User: The target is a tail fiber assembly protein: MYNEYEPHVLGEVCTVYFSKDNPSEYQVFPEPTDLENWYVYQTTDTRELNGKSYDPSTGGLVDTLVPRETIQALRSEAYKNEADHLYMDAQYDIRTGKKTEDEAYKPWLEKVAEIKSRFPFND

My starting design is a 68-residue minibinder: MSEEEKELVEEYKAKVGNPSEALEKIVELDKGVDPDELIRNAEKLAGDPASEETAEFLRKLAELQKKQ

A model of the two together, with the target as the first chain:
């Protein structure tokens, strides 16, 4: 589901519906038929919604935070495709005496650090 | 490599996007590598373990090689 447009009418109250399952997801139109699964938010400027999630503890908006579990999944997928083979190469080089541990692990550790910087935790 | 080892390697290659060029050589080097130690070492050095696919491959390889 996605919102194809956001009405922007200055000075008028616009009712916005944030998903209880994912408070970064919202729609203005259509009004959900299952309102018990949505938080209701009112604004006079829908541009304030950009990059925000509904915070039920305050009734206001906070910057969208990516859940830690989602970050862990993104990192794991990247490790599978970009980093694990470098660790295996390092193990081979170390066991065969072709490189010191420091030399062998360097490319792997650099890739892991790069992946972590791509998908940082929110703290 | 035994036929079982070849099958394991091909399964792993299908699961990962970029298998090590040394993969078959690692299998041919032999045995004596503890996969739990390798996984713990990766966690110690990088803060995260290897992917589940790579961890599973190492454990299956170690079990297969113990039978030989």
């Amino acid at each position: 589901m996605y919102n194809e447009y956001e009405p922007h009418v200055l000075g008028e109250v616009c009712t916005v519906y944030f998903s209880k399952d994912n408070p970064s997801e919202y729609q203005v139109f259509p009004e959900p038929t299952d309102l018990e699964n949505w938080y209701v938010y009112q604004t006079t400027d829908t541009r304030e919604l950009n990059g925000k999630s509904y915070d039920p503890s305050t009734g206001g908006l906070v910057d969208t935070l990516v859940p830690r579990e989602t970050i862990q999944a993104l990192r794991s997928e990247a490790y599978k495709n970009e980093a694990d083979h470098l660790y295996m190469d390092a193990q081979y080089d170390i066991r065969t005496g072709k490189k010191t541990e420091d030399e062998a692990y360097k490319p792997w550790l650099e890739k892991v650090a790069e992946i972590k910087s791509r998908f940082p935790f929110n703290d | 490599m035994s036929e079982e080892e070849k099958e394991l390697v091909e399964e792993y290659k299908a699961k990962v996007g970029n298998p090590s060029e040394a993969l078959e050589k690692i299998v041919e080097l032999d045995k004596g590598v503890d996969p739990d130690e390798l996984i713990r070492n990766a966690e110690k050095l990088a803060g995260d373990p290897a992917s589940e696919e790579t961890a599973e491959f190492l454990r299956k390889l170690a079990e297969l090689q113990k039978k030989q």

Where does it sit?

Reply: On a helical surface of the target. Binder I26, F57 and L58 gather around target M88, while binder A42, L45 and A46 cover target W108. Binder loops supply hydrogen bonds to target N81, D84, H85 and D89. Every residue I mention above position 68 is the target's, and the rest are the binder's. All structures and effects on binding here are computed predictions, not measurements.

User: The first round is A22K, at a loop alanine resting against target Y92. Does it hurt binding?

Reply: No, predicted binding is essentially unchanged. The lysine keeps the Y92 contact and adds a salt bridge to D93, which may be too exposed to water to count for much. The starting design remains the incumbent, the best so far.

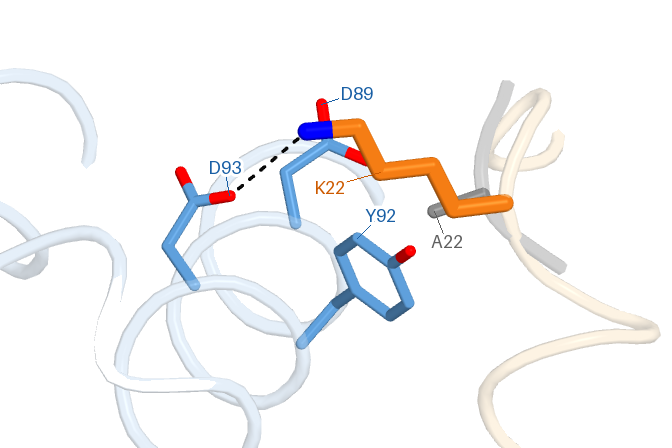
A22K beside target D89, Y92 and D93, with the old side chain gray, the new one orange and target residues blue. Throughout, dashed lines are the polar contacts of just the one model drawn; the text goes by what most predictions agree on, which may be fewer bonds.

User: F57, in helix 4, lies against target M88. Is F57D predicted to bind more tightly, and so worth synthesizing?

Reply: No, it is expected to bind far worse. No reliable bound arrangement emerges. A likely cause is that aspartate puts a charge where a nonpolar ring covers methionine, perhaps unsettling the binder's fold too.

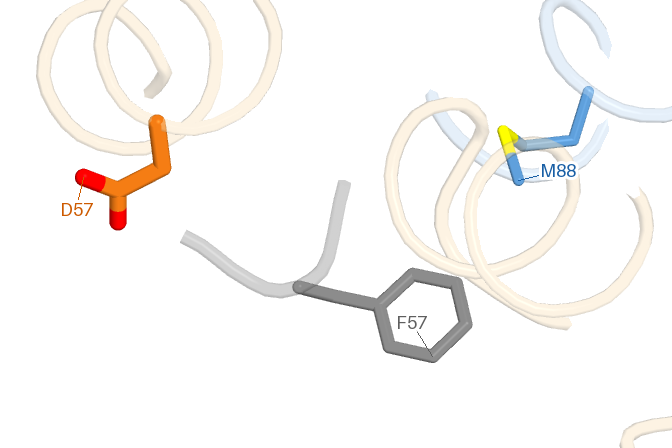
F57D laid onto the incumbent's pose, with target M88.

User: Loop residue G47 only grazes target K116. Is G47E favourable or unfavourable?

Reply: Neither; it looks neutral in the prediction. Glutamate could in principle pair with K116, but the contact stays marginal and no salt bridge forms.

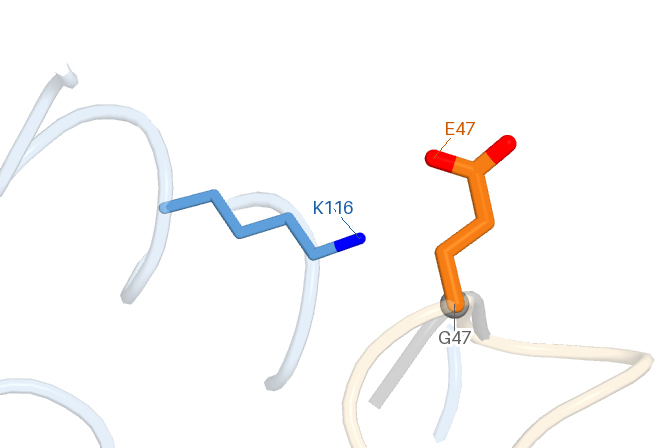
G47E near target K116.

User: N18 lies against target H85 and hydrogen-bonds to it through both backbone and side chain. Is N18G expected to strengthen binding?

Reply: No, it is predicted to be neutral. Glycine only brushes N81 and H85, and binder L29 loses its contact with R95. The asparagine seems dispensable despite its many interactions.

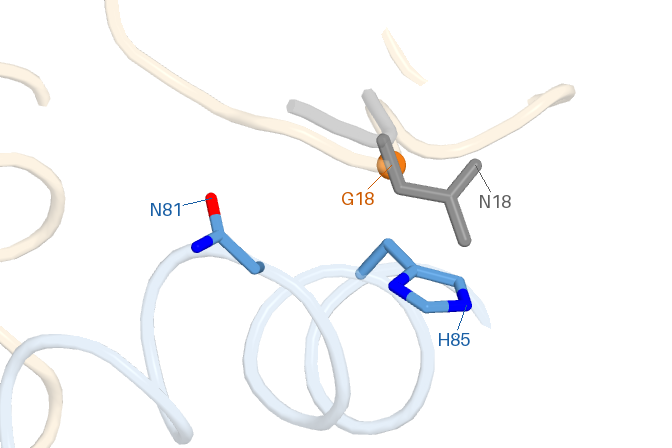
N18G with target N81 and H85.

User: In the same loop, S20 touches target H85 and hydrogen-bonds to D89. Would swapping in S20H be an upgrade?

Reply: No, a large predicted downgrade, and the binder can no longer be placed with confidence. The serine probably fills a tight polar space where a histidine ring cannot fit.

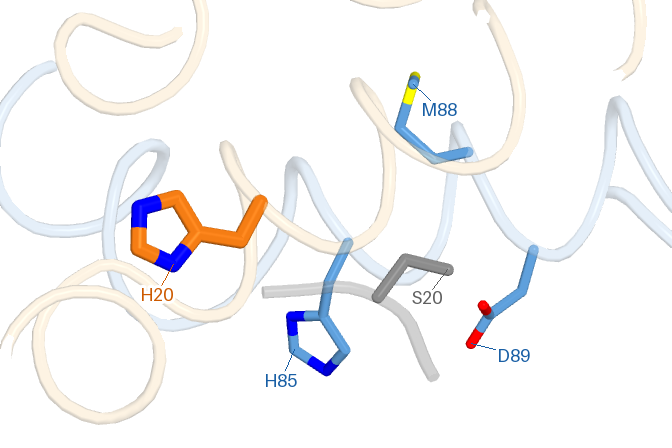
S20H overlaid on the incumbent's pose, with target H85, M88 and D89.

User: D30, in helix 2, hardly reaches target R95. How would D30L change engagement?

Reply: It strengthens predicted engagement, and the D30L design becomes the incumbent. Leucine makes light contact with M88, Q91 and R95, while binder S20 stops packing against H85. Such faint contacts explain little, though a nonpolar side chain may be easier to bury near M88 than a carboxylate.

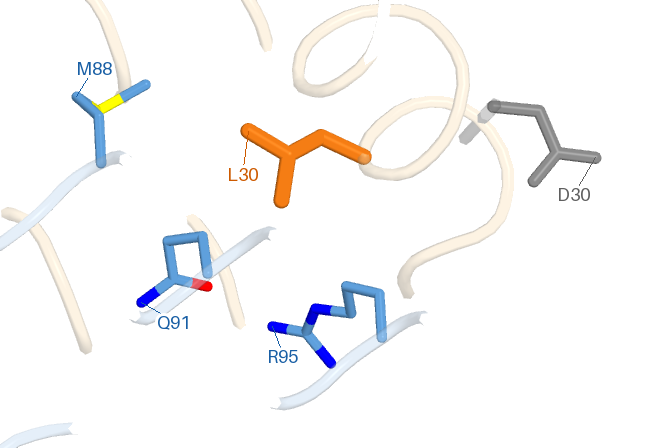
D30L with target M88, Q91 and R95, the old binder laid onto the new pose.

User: With L30 in place, A22 has no consistent target contact. Does A22K hurt binding now?

Reply: No, it is predicted to help, making D30L/A22K the incumbent. Lysine lies against Y92, so its longer chain plausibly recovers a contact that alanine no longer holds. The same substitution can fare differently as its surroundings change.

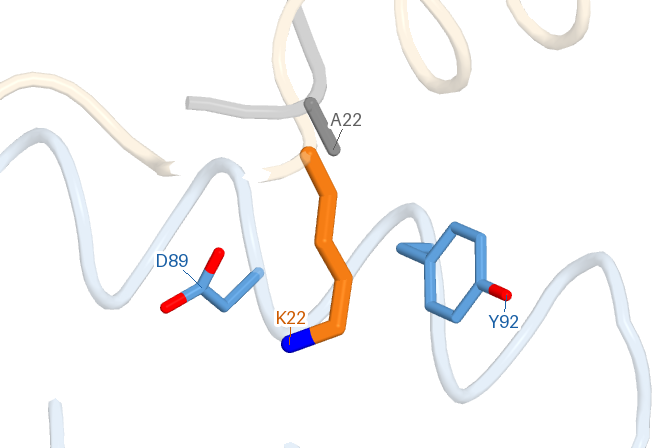
A22K with target D89 and Y92.

User: I26, in helix 2, nestles against target M88 and Y92. Going by predicted affinity, is I26K worth making?

Reply: No, it is expected to bind far worse. Lysine keeps Y92 and forms a salt bridge with D89, but leaves M88. Binder Y12 and L23 pick up M88 and S20 bonds to the H85 backbone, while K22, L29 and L30 lose their packing with Y92, T96 and R95 respectively. The gains apparently cannot replace a well-fitted hydrophobic side chain.

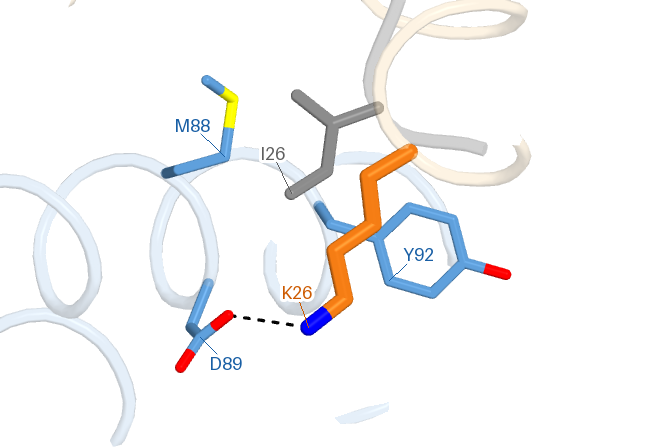
I26K among target M88, D89 and Y92.

User: A46, in helix 3, contacts target W108 and V112, and its backbone hydrogen-bonds to K116. State whether A46W is favourable or unfavourable.

Reply: Unfavourable, as modelled. Tryptophan keeps all those interactions, so the contacts alone give no explanation. Its bulk may strain a spot that suits a methyl group.

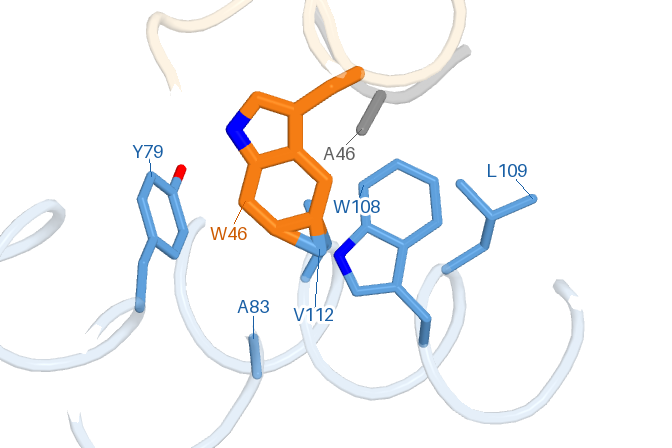
A46W with target Y79, A83, W108, L109 and V112.

User: K15, in helix 1, just skims target K80. Is K15R expected to strengthen binding?

Reply: No, the prediction is neutral. Arginine retains the positive charge and is just as peripheral to K80.

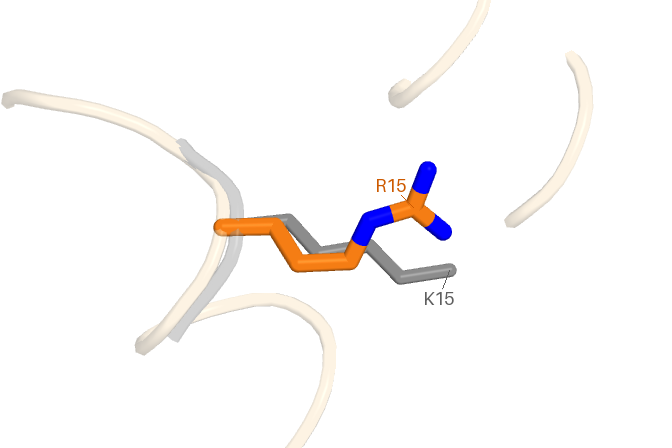
K15R, with no target residue close enough to draw.

User: Loop residue D48 forms a salt bridge with target R75, hydrogen-bonds to Y79, and leans on Y79 and K116. Suppose I swap in D48E. Is that an upgrade?

Reply: No, more of a wash in the prediction. Glutamate loses the hydrogen bond but preserves the salt bridge and packing, which suggests either acid can serve.

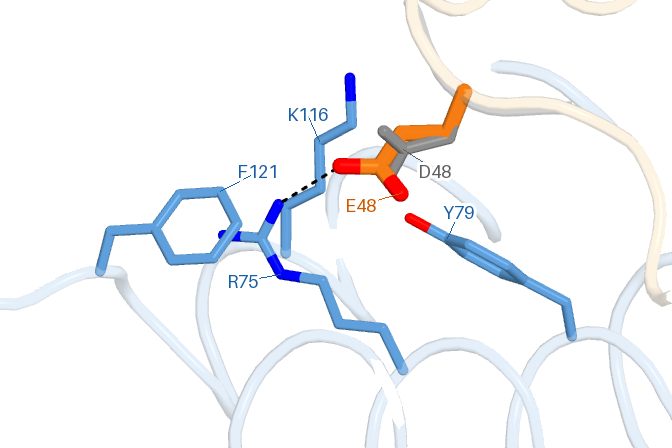
D48E with target R75, Y79, K116 and F121.

User: Nearby, S51 touches target K80 and hydrogen-bonds to D84 through backbone and side chain. How would S51R change engagement?

Reply: It leaves computed engagement about the same. Arginine trades those contacts for a salt bridge with D84. Binder G17 shifts its hydrogen bond from N81 to the K80 backbone, and N41 loses its bonds to Y87 and Y105. The gains and losses may simply cancel.

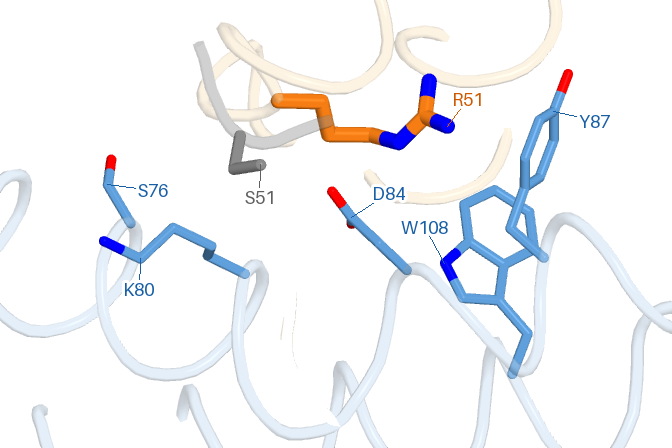
S51R with target S76, K80, D84, Y87 and W108.

User: The incumbent's K22 rests on target Y92. Does K22V hurt binding?

Reply: No, modelled binding hardly moves. Valine also reaches Y92, suggesting that the positive charge is not essential here.

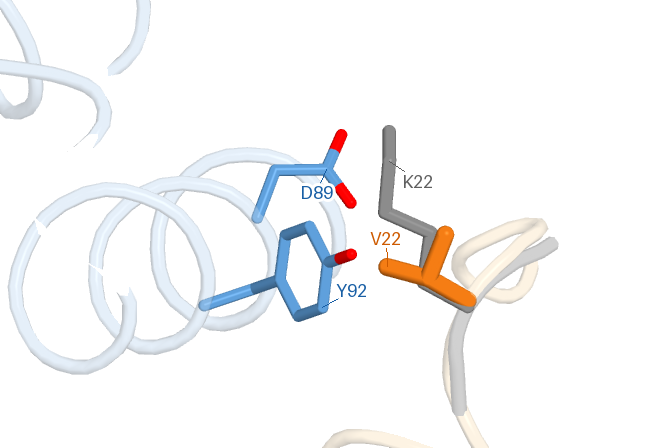
K22V beside target D89 and Y92.

User: Is K22W, at that same contact with Y92, worth synthesizing on the basis of predicted affinity?

Reply: Probably not; predicted binding looks unchanged. Tryptophan meets Y92 too, with no evident reward for its larger surface. K22 stays.

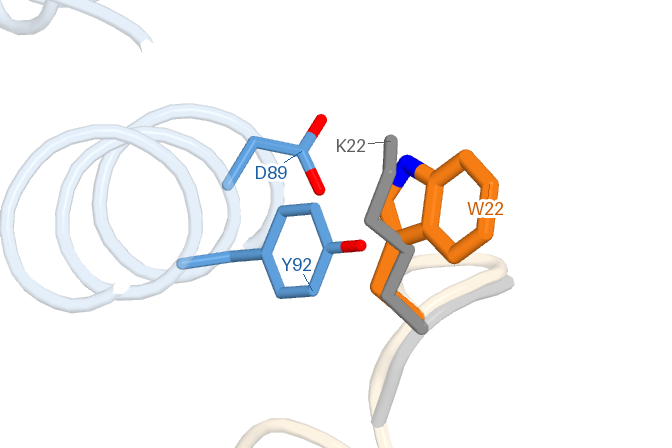
K22W beside target D89 and Y92.

User: N18 still has its packing and its backbone and side-chain hydrogen bonds with target H85. Is N18E favourable or unfavourable?

Reply: Neither, by the prediction. Glutamate keeps the packing and backbone bond but drops the side-chain bond, and binder S51 loses its backbone bond to D84. As with glycine, losing the amide seems to cost little.

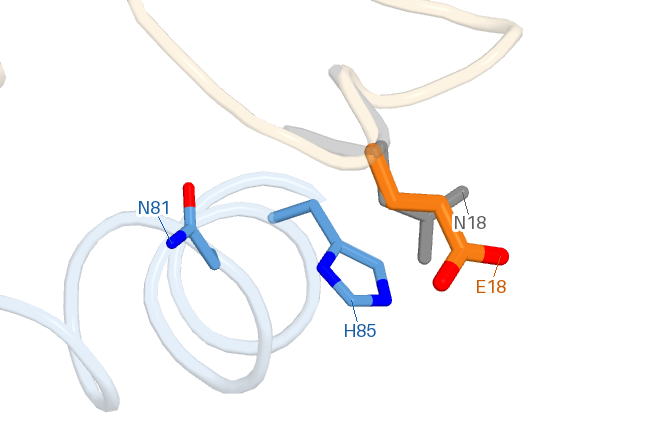
N18E with target N81 and H85.

User: Back to K15, on the fringe of target K80. Is K15D expected to strengthen binding?

Reply: No, it is predicted to weaken it severely, leaving no dependable pose. The contacts do not explain this. Since arginine is tolerated, reversing the charge may disturb the binder itself, or aspartate, a poor helix former, may destabilize helix 1.

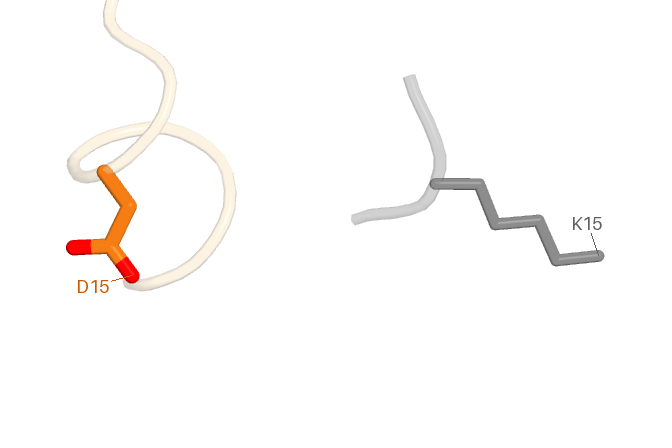
K15D laid onto the incumbent's pose, with no target residue near enough to draw.

User: L29, in helix 2, spans target Y92, R95 and T96. Would swapping in L29A be an upgrade?

Reply: No, it is expected to be a wash. Alanine only brushes Y92 and R95, while binder K22 gains a salt bridge to D93. That may compensate, or the leucine may contribute little to begin with.

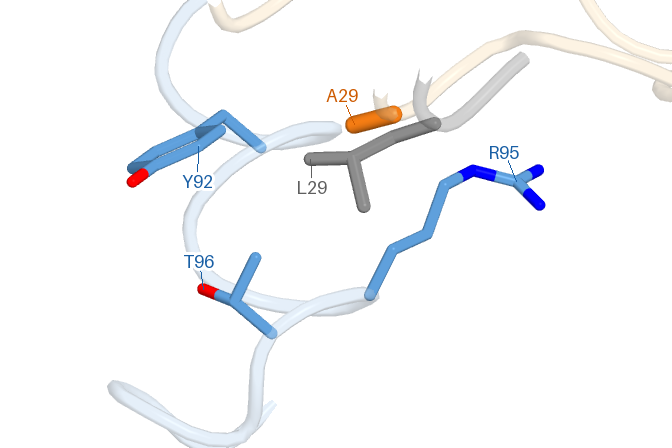
L29A with target Y92, R95 and T96.

User: T54, in helix 4, sits against target D84 and hydrogen-bonds to it. How would T54Y change engagement?

Reply: It weakens modelled engagement. Tyrosine contacts D84, Y87 and M88 but loses the hydrogen bond. Binder Y12 and S20 gain contact with M88, and S51 with Y79, while L58 comes away from M88 and L30 from R95. The large ring probably forces its neighbours into a poorer fit.

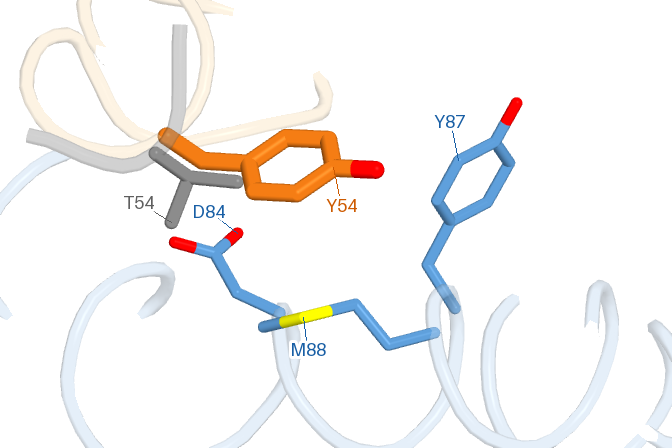
T54Y with target D84, Y87 and M88.

User: Loop residue A50 makes only glancing contact with target D84. Does A50M hurt binding?

Reply: No, it is predicted to help, and it joins the incumbent. Methionine settles against Y87, although binder L29 loses contact with R95. A flexible, sulfur-containing chain suits an aromatic ring, which plausibly accounts for the gain.

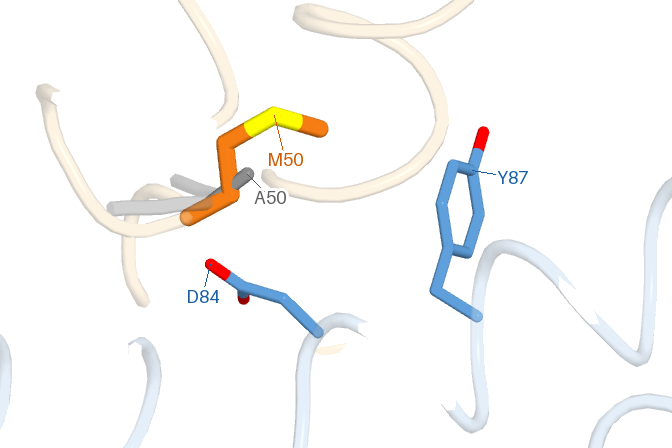
A50M with target D84 and Y87.

User: Which design is best overall?

Reply: A22K/D30L/A50M, which has a confidently modelled interface and is predicted to bind far better than the start: MSEEEKELVEEYKAKVGNPSEKLEKIVELLKGVDPDELIRNAEKLAGDPMSEETAEFLRKLAELQKKQ

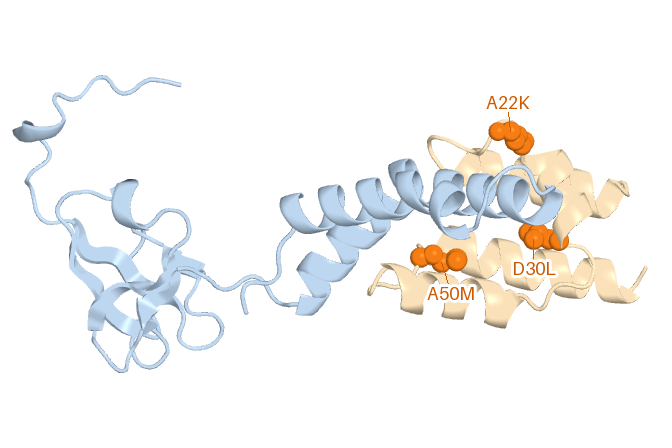
The final complex, with the target pale blue, the binder pale orange and side chains that differ from the start as orange spheres.

User: What does this target want from a binder?

Reply: The predictions favour nonpolar cover over target Y87, M88 and Y92 and alongside R95. On the binder, that means isoleucine at 26, leucine at 30 and methionine at 50. With L30 present, position 22 benefits from a side chain that reaches Y92, and lysine, valine and tryptophan do about equally well. F57 is worth keeping too, although it is not among the final design's steady contacts.

They also favour small hydrogen-bonding residues at 20 and 54, facing target D89 and D84, and alanine at 46 against W108 and V112. Either acid at 48 pairs with target R75, and positions 18, 29, 47 and 51 tolerate the substitutions tried. What they disfavour is a bulky ring at 20, 46 or 54, lysine at 26, and aspartate at 15 or 57.